# Antibody variants against stage III sporulation protein AB

The target is stage III sporulation protein AB from Faecalibacterium: MSAAALRWAAAALLAVCGFCAGDARRQKLARRRRTLEQTIALLTRLRQEIAYRRTDLGQLYRTLAAEYSPGDSLGRAMKKAECFAGMQPPADLSLEEAACFAVCFGQLGRTDAGRACAQLDYYLRRFGVFLEKAREEERLSASMDRRLGLAAGAILGLLVL

The starting antibody Fv, numbered sequentially along its heavy and light chains, is: VH: EVQLVQSGAEVKKPGESLKISCKGSGYDFKFFLIGWVRQMPGKGLEWMGYINPAKGETRYSEKFKVQVTISADKSISTAYLQWSSLKASDTAMYYCARIANFDYVLGGPYVWGQGTLVTVSS VL: DIVMTQTPLSLSVTPGQPASISCRSSQSLLDSDGFTMLHWYLQKPGQSPQLLIYEVSSLASGVPDRFSGSGSGTDFTLKISRVEAEDVGVYYCMQTLQSPPTFGQGTKVEIK

All structures and binding outcomes here are computed predictions rather than measurements.

## Heavy Y110->D

Problem: Heavy Y110, in CDR-H3, rests against target V103. What does Y110->D mean for binding?

Solution: Enhanced binding is predicted, and this variant becomes the current lead. The aspartate makes no lasting contact, but heavy F31 gains target A99 and heavy F102 gains target R126. Removing the ring may let the loops settle closer.

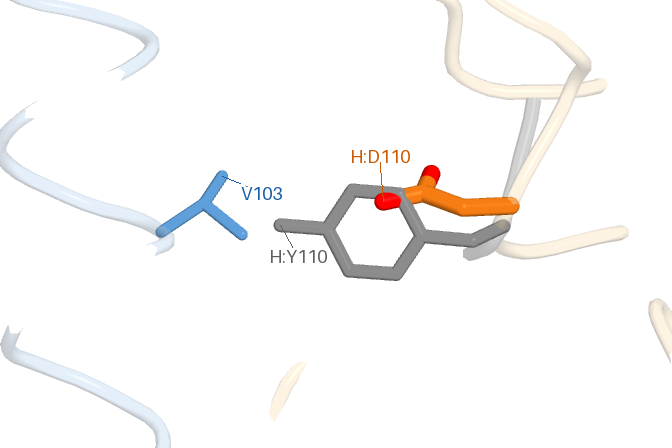
Heavy Y110->D beside target V103, with the old side chain gray, the new orange and the target blue. These views use one predicted model apiece and draw its polar contacts as dashes; some don't hold up in repeat predictions, and the text doesn't count them.

## Heavy F102->I and light F35->D

Problem: Heavy F102 (CDR-H3) lies against target R126, while light F35 (CDR-L1) covers target Y122, R125, R126 and V129. Is F102->I with F35->D harmful or helpful?

Solution: Very harmful, by prediction, so the current lead stays. No reliable binding arrangement emerges. Flat rings may suit this arginine-bearing helix, though neither edit can be blamed alone.

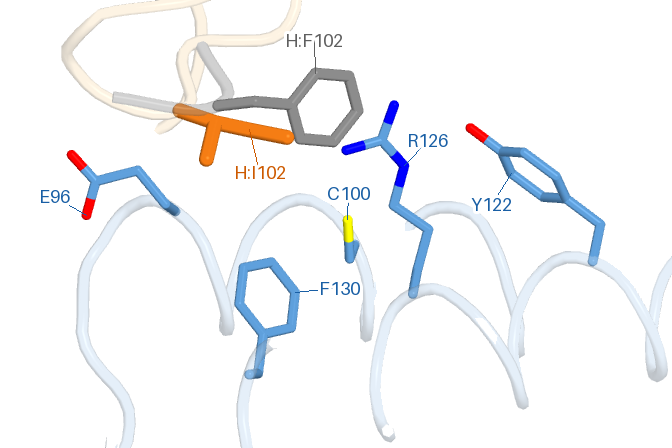
Heavy F102->I, overlaid on the earlier pose, with target E96, C100, Y122, R126 and F130.

## Light E55->D

Problem: Light E55, in CDR-L2, touches and hydrogen-bonds to target Y122 and forms a salt bridge with target R126. Does E55->D reduce affinity?

Solution: No, predicted affinity seems steady, and the edit is not kept. Aspartate preserves those interactions, and light S61 adds a hydrogen bond to target Q119. The carboxylate probably matters more than its reach.

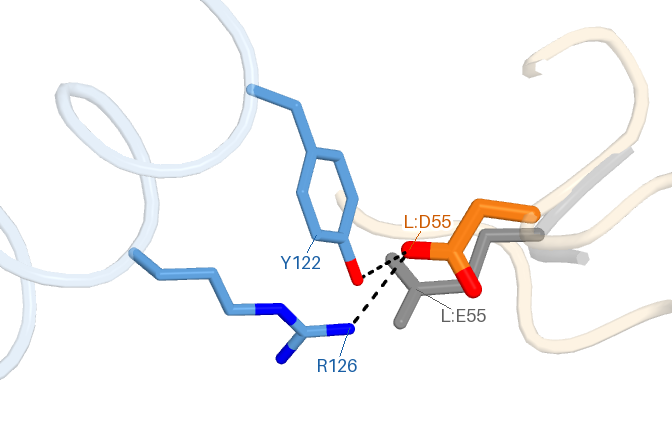
Light E55->D with target Y122 and R126.

## Light M37->Y and light E55->Y

Problem: Light M37, in CDR-L1, grazes target R126, which light E55 holds along with target Y122. Does M37->Y with E55->Y leave affinity intact?

Solution: No, predicted affinity drops sharply, and both edits are discarded. The antibody cannot be placed with confidence. The tyrosines plausibly crowd target R126 while depriving it of its charge partner.

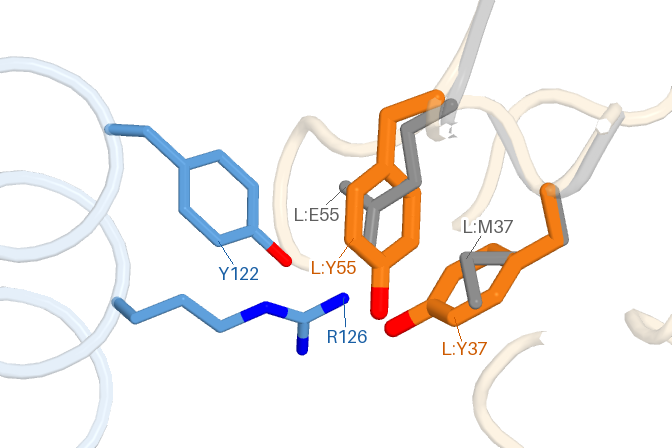
Light M37->Y and E55->Y, overlaid on the earlier pose, with target Y122 and R126.

## Light E55->Y and light L59->N

Problem: In CDR-L2, light E55 engages target Y122 and R126, while light L59 brushes target R115 and Q119. Does E55->Y with L59->N make a stronger binder?

Solution: No, it is modelled as far weaker, and the current lead stands. Its placement is again uncertain. Suspicion falls on losing the acid at light 55, shared with the previous trial, although that edit is never tested alone.

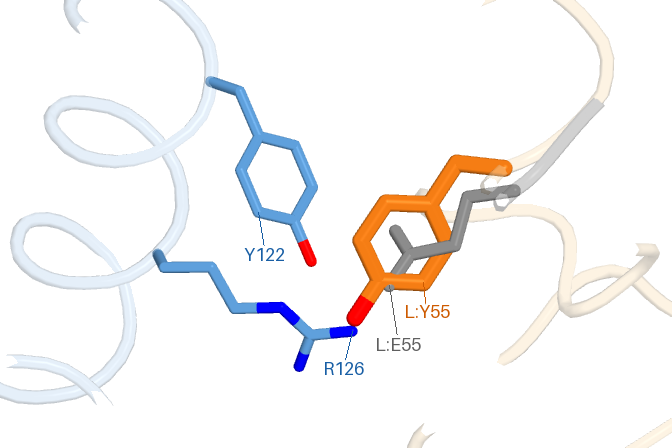
Light E55->Y, overlaid on the earlier pose, with target Y122 and R126.

## Heavy F31->Y and light D33->N

Problem: Heavy F31 (CDR-H1) sits on target P89, L95, A98 and A99. Light D33 (CDR-L1) touches target V129 and pairs with the charge of target K133. With F31->Y and D33->N, does the antibody hold on any differently?

Solution: Yes, it is predicted to hold on better, and both edits enter the current lead. Tyrosine keeps the same nonpolar patch, asparagine keeps target V129 without the salt bridge, and heavy K30 now meets target L95. That bridge appears dispensable, but the contacts do not reveal which edit helps.

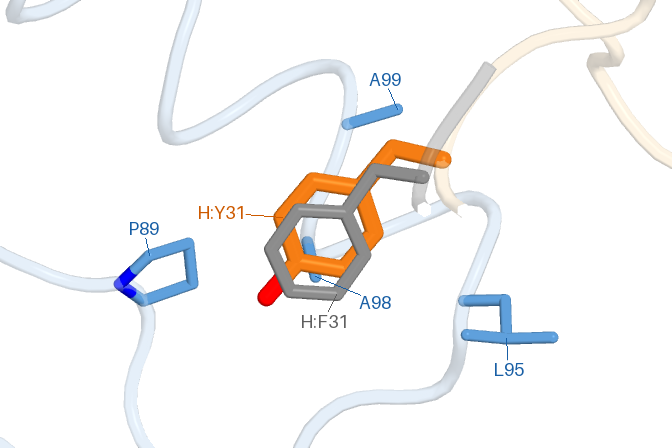
Heavy F31->Y with target P89, L95, A98 and A99.

## Heavy Y104->G and light V56->A

Problem: Heavy Y104 (CDR-H3) hydrogen-bonds to target R126, while light V56 (CDR-L2) has no regular target partner. What is the binding consequence of Y104->G with V56->A?

Solution: Essentially unaltered binding is predicted, and neither edit is kept. Neither new residue engages the target, and heavy D103 stops leaning on target E96. The tyrosine's hydrogen bond seems to contribute little.

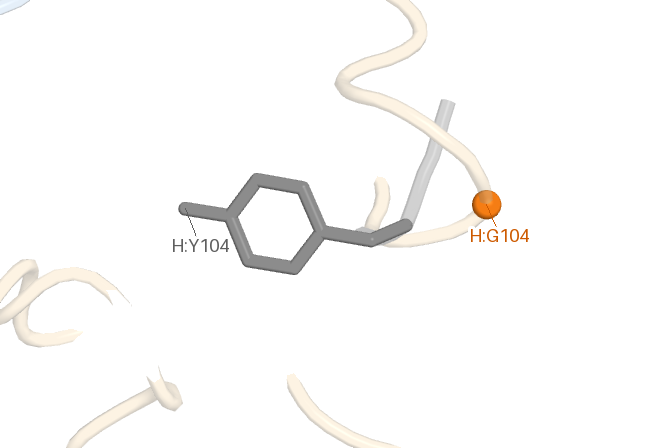
Heavy Y104->G, with the old antibody overlaid on the new pose and no target residue near enough to draw.

## Heavy F32->L and light F35->Y

Problem: Heavy F32 (CDR-H1) presses on target A99 and V103, and light F35 on target Y122, R125, R126 and V129. Is F32->L with F35->Y harmful or helpful?

Solution: Strongly harmful, the prediction suggests, so the current lead remains. Conservative as both edits look, no dependable complex results. Leucine may cover its patch less fully, or the added hydroxyl may fit poorly.

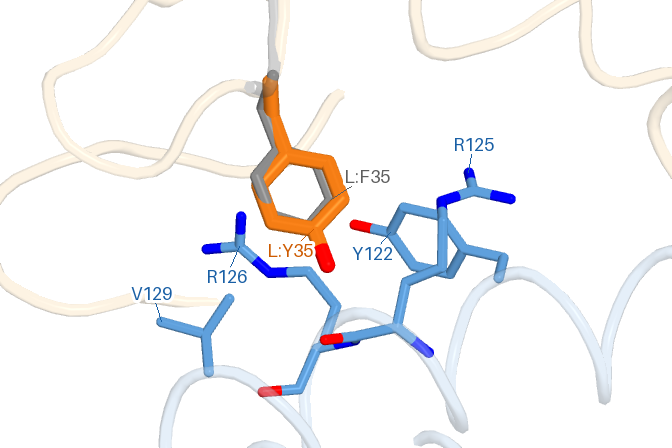
Light F35->Y with target Y122, R125, R126 and V129.

## Heavy R98->S and heavy V105->I

Problem: In CDR-H3, heavy R98 just reaches target V103, and heavy V105 skims target R126. Does R98->S with V105->I reduce affinity?

Solution: Yes, computed affinity decreases greatly, and the pair is dropped. Neither new residue holds a contact. Heavy F102 gains target A99 and heavy L106 gains target R126, but heavy K30, F32 and D103 lose their packing against target L95, A99 and E96, respectively. The original residues, one or both, may support the loop's shape.

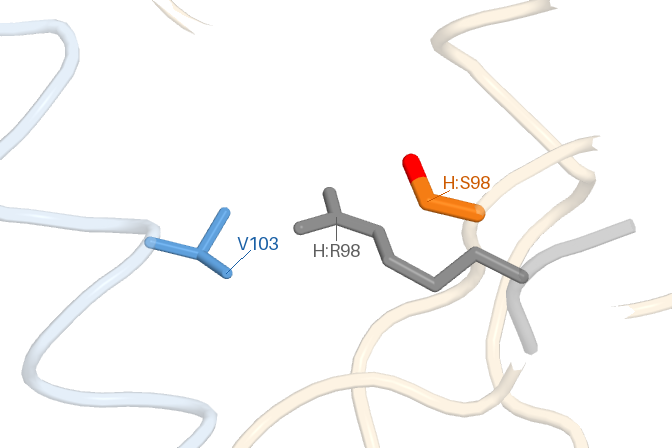
Heavy R98->S with target V103.

## Heavy Y31->W and light S58->N

Problem: Heavy Y31 covers target P89, L95, A98 and A99, while light S58 (CDR-L2) makes no consistent contact. Does Y31->W with S58->N leave affinity unchanged?

Solution: No, predicted affinity actually increases, and both edits join the current lead. Tryptophan keeps the patch and extends to target A102, while asparagine grazes target Y122. The larger ring plausibly buries more nonpolar surface, though its contribution is not isolated.

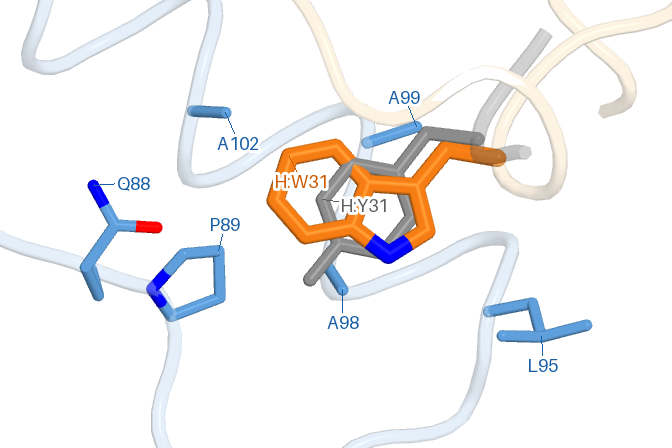
Heavy Y31->W with target Q88, P89, L95, A98, A99 and A102.

## Heavy N101->S

Problem: Heavy N101, in CDR-H3, lies against target E96. Is the N101->S variant a stronger binder?

Solution: No, it is expected to bind about as well and is not adopted. Serine keeps the contact and hydrogen-bonds to target E96, which also gains a backbone hydrogen bond with heavy D103. Heavy Y104 loses its bond to target R126, so the changes may cancel.

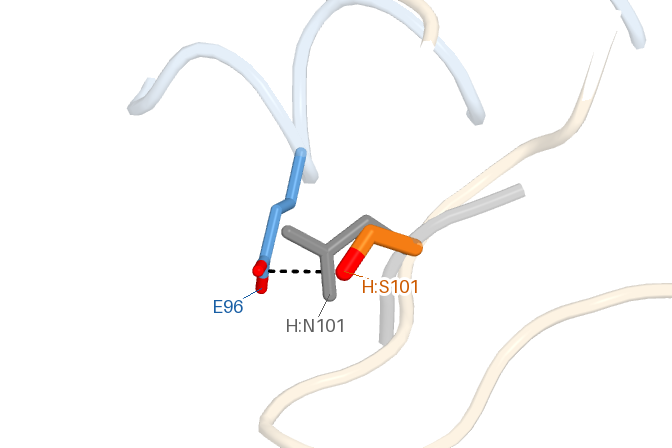
Heavy N101->S with target E96.

## Light N58->I and light L59->D

Problem: Light N58 brushes target Y122, and light L59 rests on target R115. If we swap in N58->I and L59->D, does the grip change?

Solution: Not really; modelled binding is much as before, and the current lead stays. Isoleucine meets target Q119 and Y122, aspartate adds a salt bridge to target R115 and a backbone hydrogen bond with Q119, and light S61 reaches target R110. However, light D65 loses its own bridge to target R115, so one acid may simply replace another.

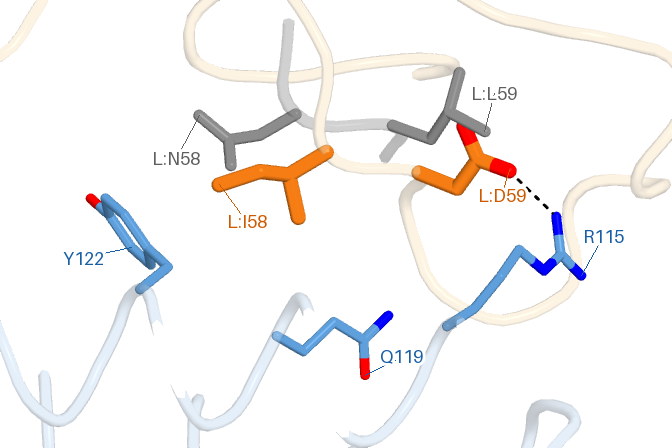
Light N58->I and L59->D with target R115, Q119 and Y122.

## Heavy K30->L and heavy F102->V

Problem: Heavy K30 (CDR-H1) touches target L95, and heavy F102 touches target R126. What does K30->L with F102->V do to binding?

Solution: Greatly reduced binding is predicted, and neither edit is kept. No trustworthy pose is found. As with isoleucine earlier, a branched side chain at heavy 102 may be a poor substitute for the ring, though both trials include another edit.

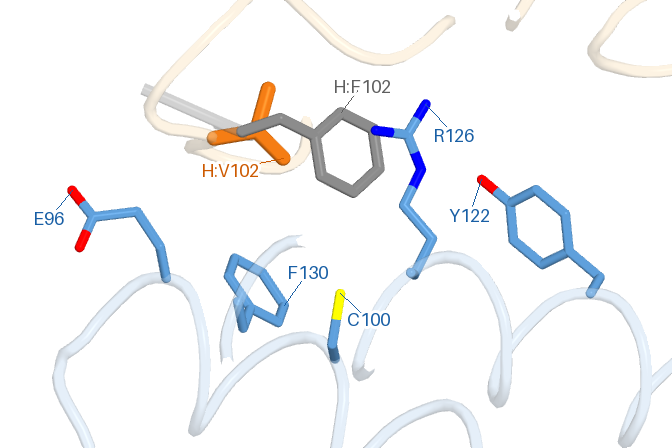
Heavy F102->V, overlaid on the earlier pose, with target E96, C100, Y122, R126 and F130.

## Light F35->V and light Y54->I

Problem: Light F35 spans target Y122, R125, R126 and V129, and light Y54, in the framework, also meets target Y122. Is F35->V with Y54->I harmful or helpful?

Solution: Very harmful in the prediction, leaving the current lead in place. The antibody finds no convincing position, perhaps because smaller aliphatic groups cannot replace the rings around target Y122.

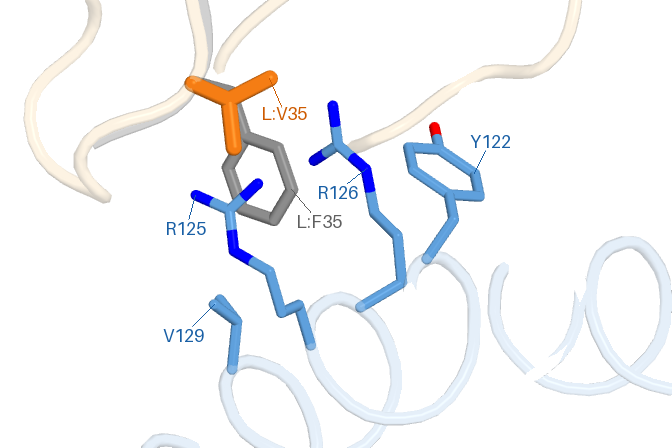
Light F35->V, overlaid on the earlier pose, with target Y122, R125, R126 and V129.

## Light F35->E and light L59->Y

Problem: Light F35 lies across target Y122, R125, R126 and V129, and light L59 against target R115. Does F35->E with L59->Y reduce affinity?

Solution: Yes, predicted affinity falls steeply, and the edits are set aside. The antibody sits differently, with neither new residue steadily touching the target. Even near arginines, an acid apparently does not replace the ring's packing, though the tyrosine may also contribute.

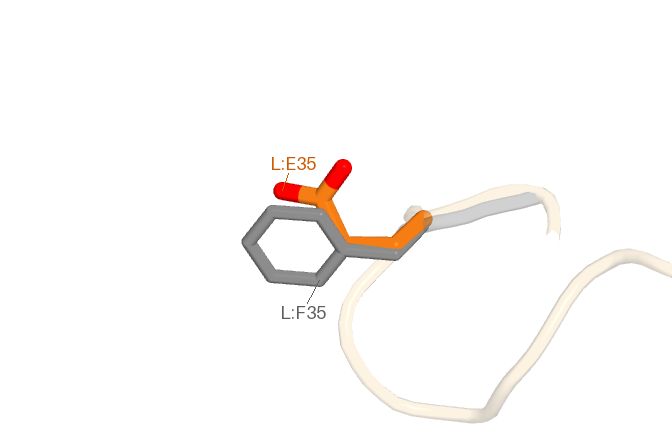
Light F35->E, with the old antibody overlaid on the new pose and no target residue near enough to draw.

## What the target wants from a binder

The best design carries heavy F31->W and Y110->D with light D33->N and S58->N, and is predicted to bind far better than the start: VH: EVQLVQSGAEVKKPGESLKISCKGSGYDFKWFLIGWVRQMPGKGLEWMGYINPAKGETRYSEKFKVQVTISADKSISTAYLQWSSLKASDTAMYYCARIANFDYVLGGPDVWGQGTLVTVSS VL: DIVMTQTPLSLSVTPGQPASISCRSSQSLLDSNGFTMLHWYLQKPGQSPQLLIYEVSNLASGVPDRFSGSGSGTDFTLKISRVEAEDVGVYYCMQTLQSPPTFGQGTKVEIK

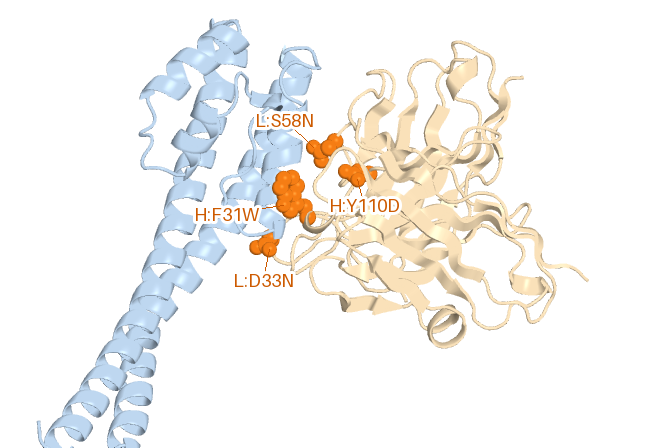
The final complex, with the target pale blue, the antibody pale orange and side chains that differ from the start as orange spheres.

The predictions favor aromatic rings on two helical patches. On the patch from target L95 to V103, they prefer a large ring at heavy 31, with tryptophan in the best design, beside heavy F32. On the patch from target Y122 to V129, they favor keeping heavy F102, light F35 and light Y54. They also favor an acid of either length at light 55 for target R126, while one acidic partner seems enough for target R115. At heavy 110, aspartate is preferred to tyrosine.

Heavy 101 and 104 and light 56, 58 and 59 appear to tolerate some change. The predictions discourage replacing light F35, trading the rings on those patches for aliphatic groups, putting tyrosine at light 55, or altering heavy R98 and V105 together, although each of these cautions rests on paired edits.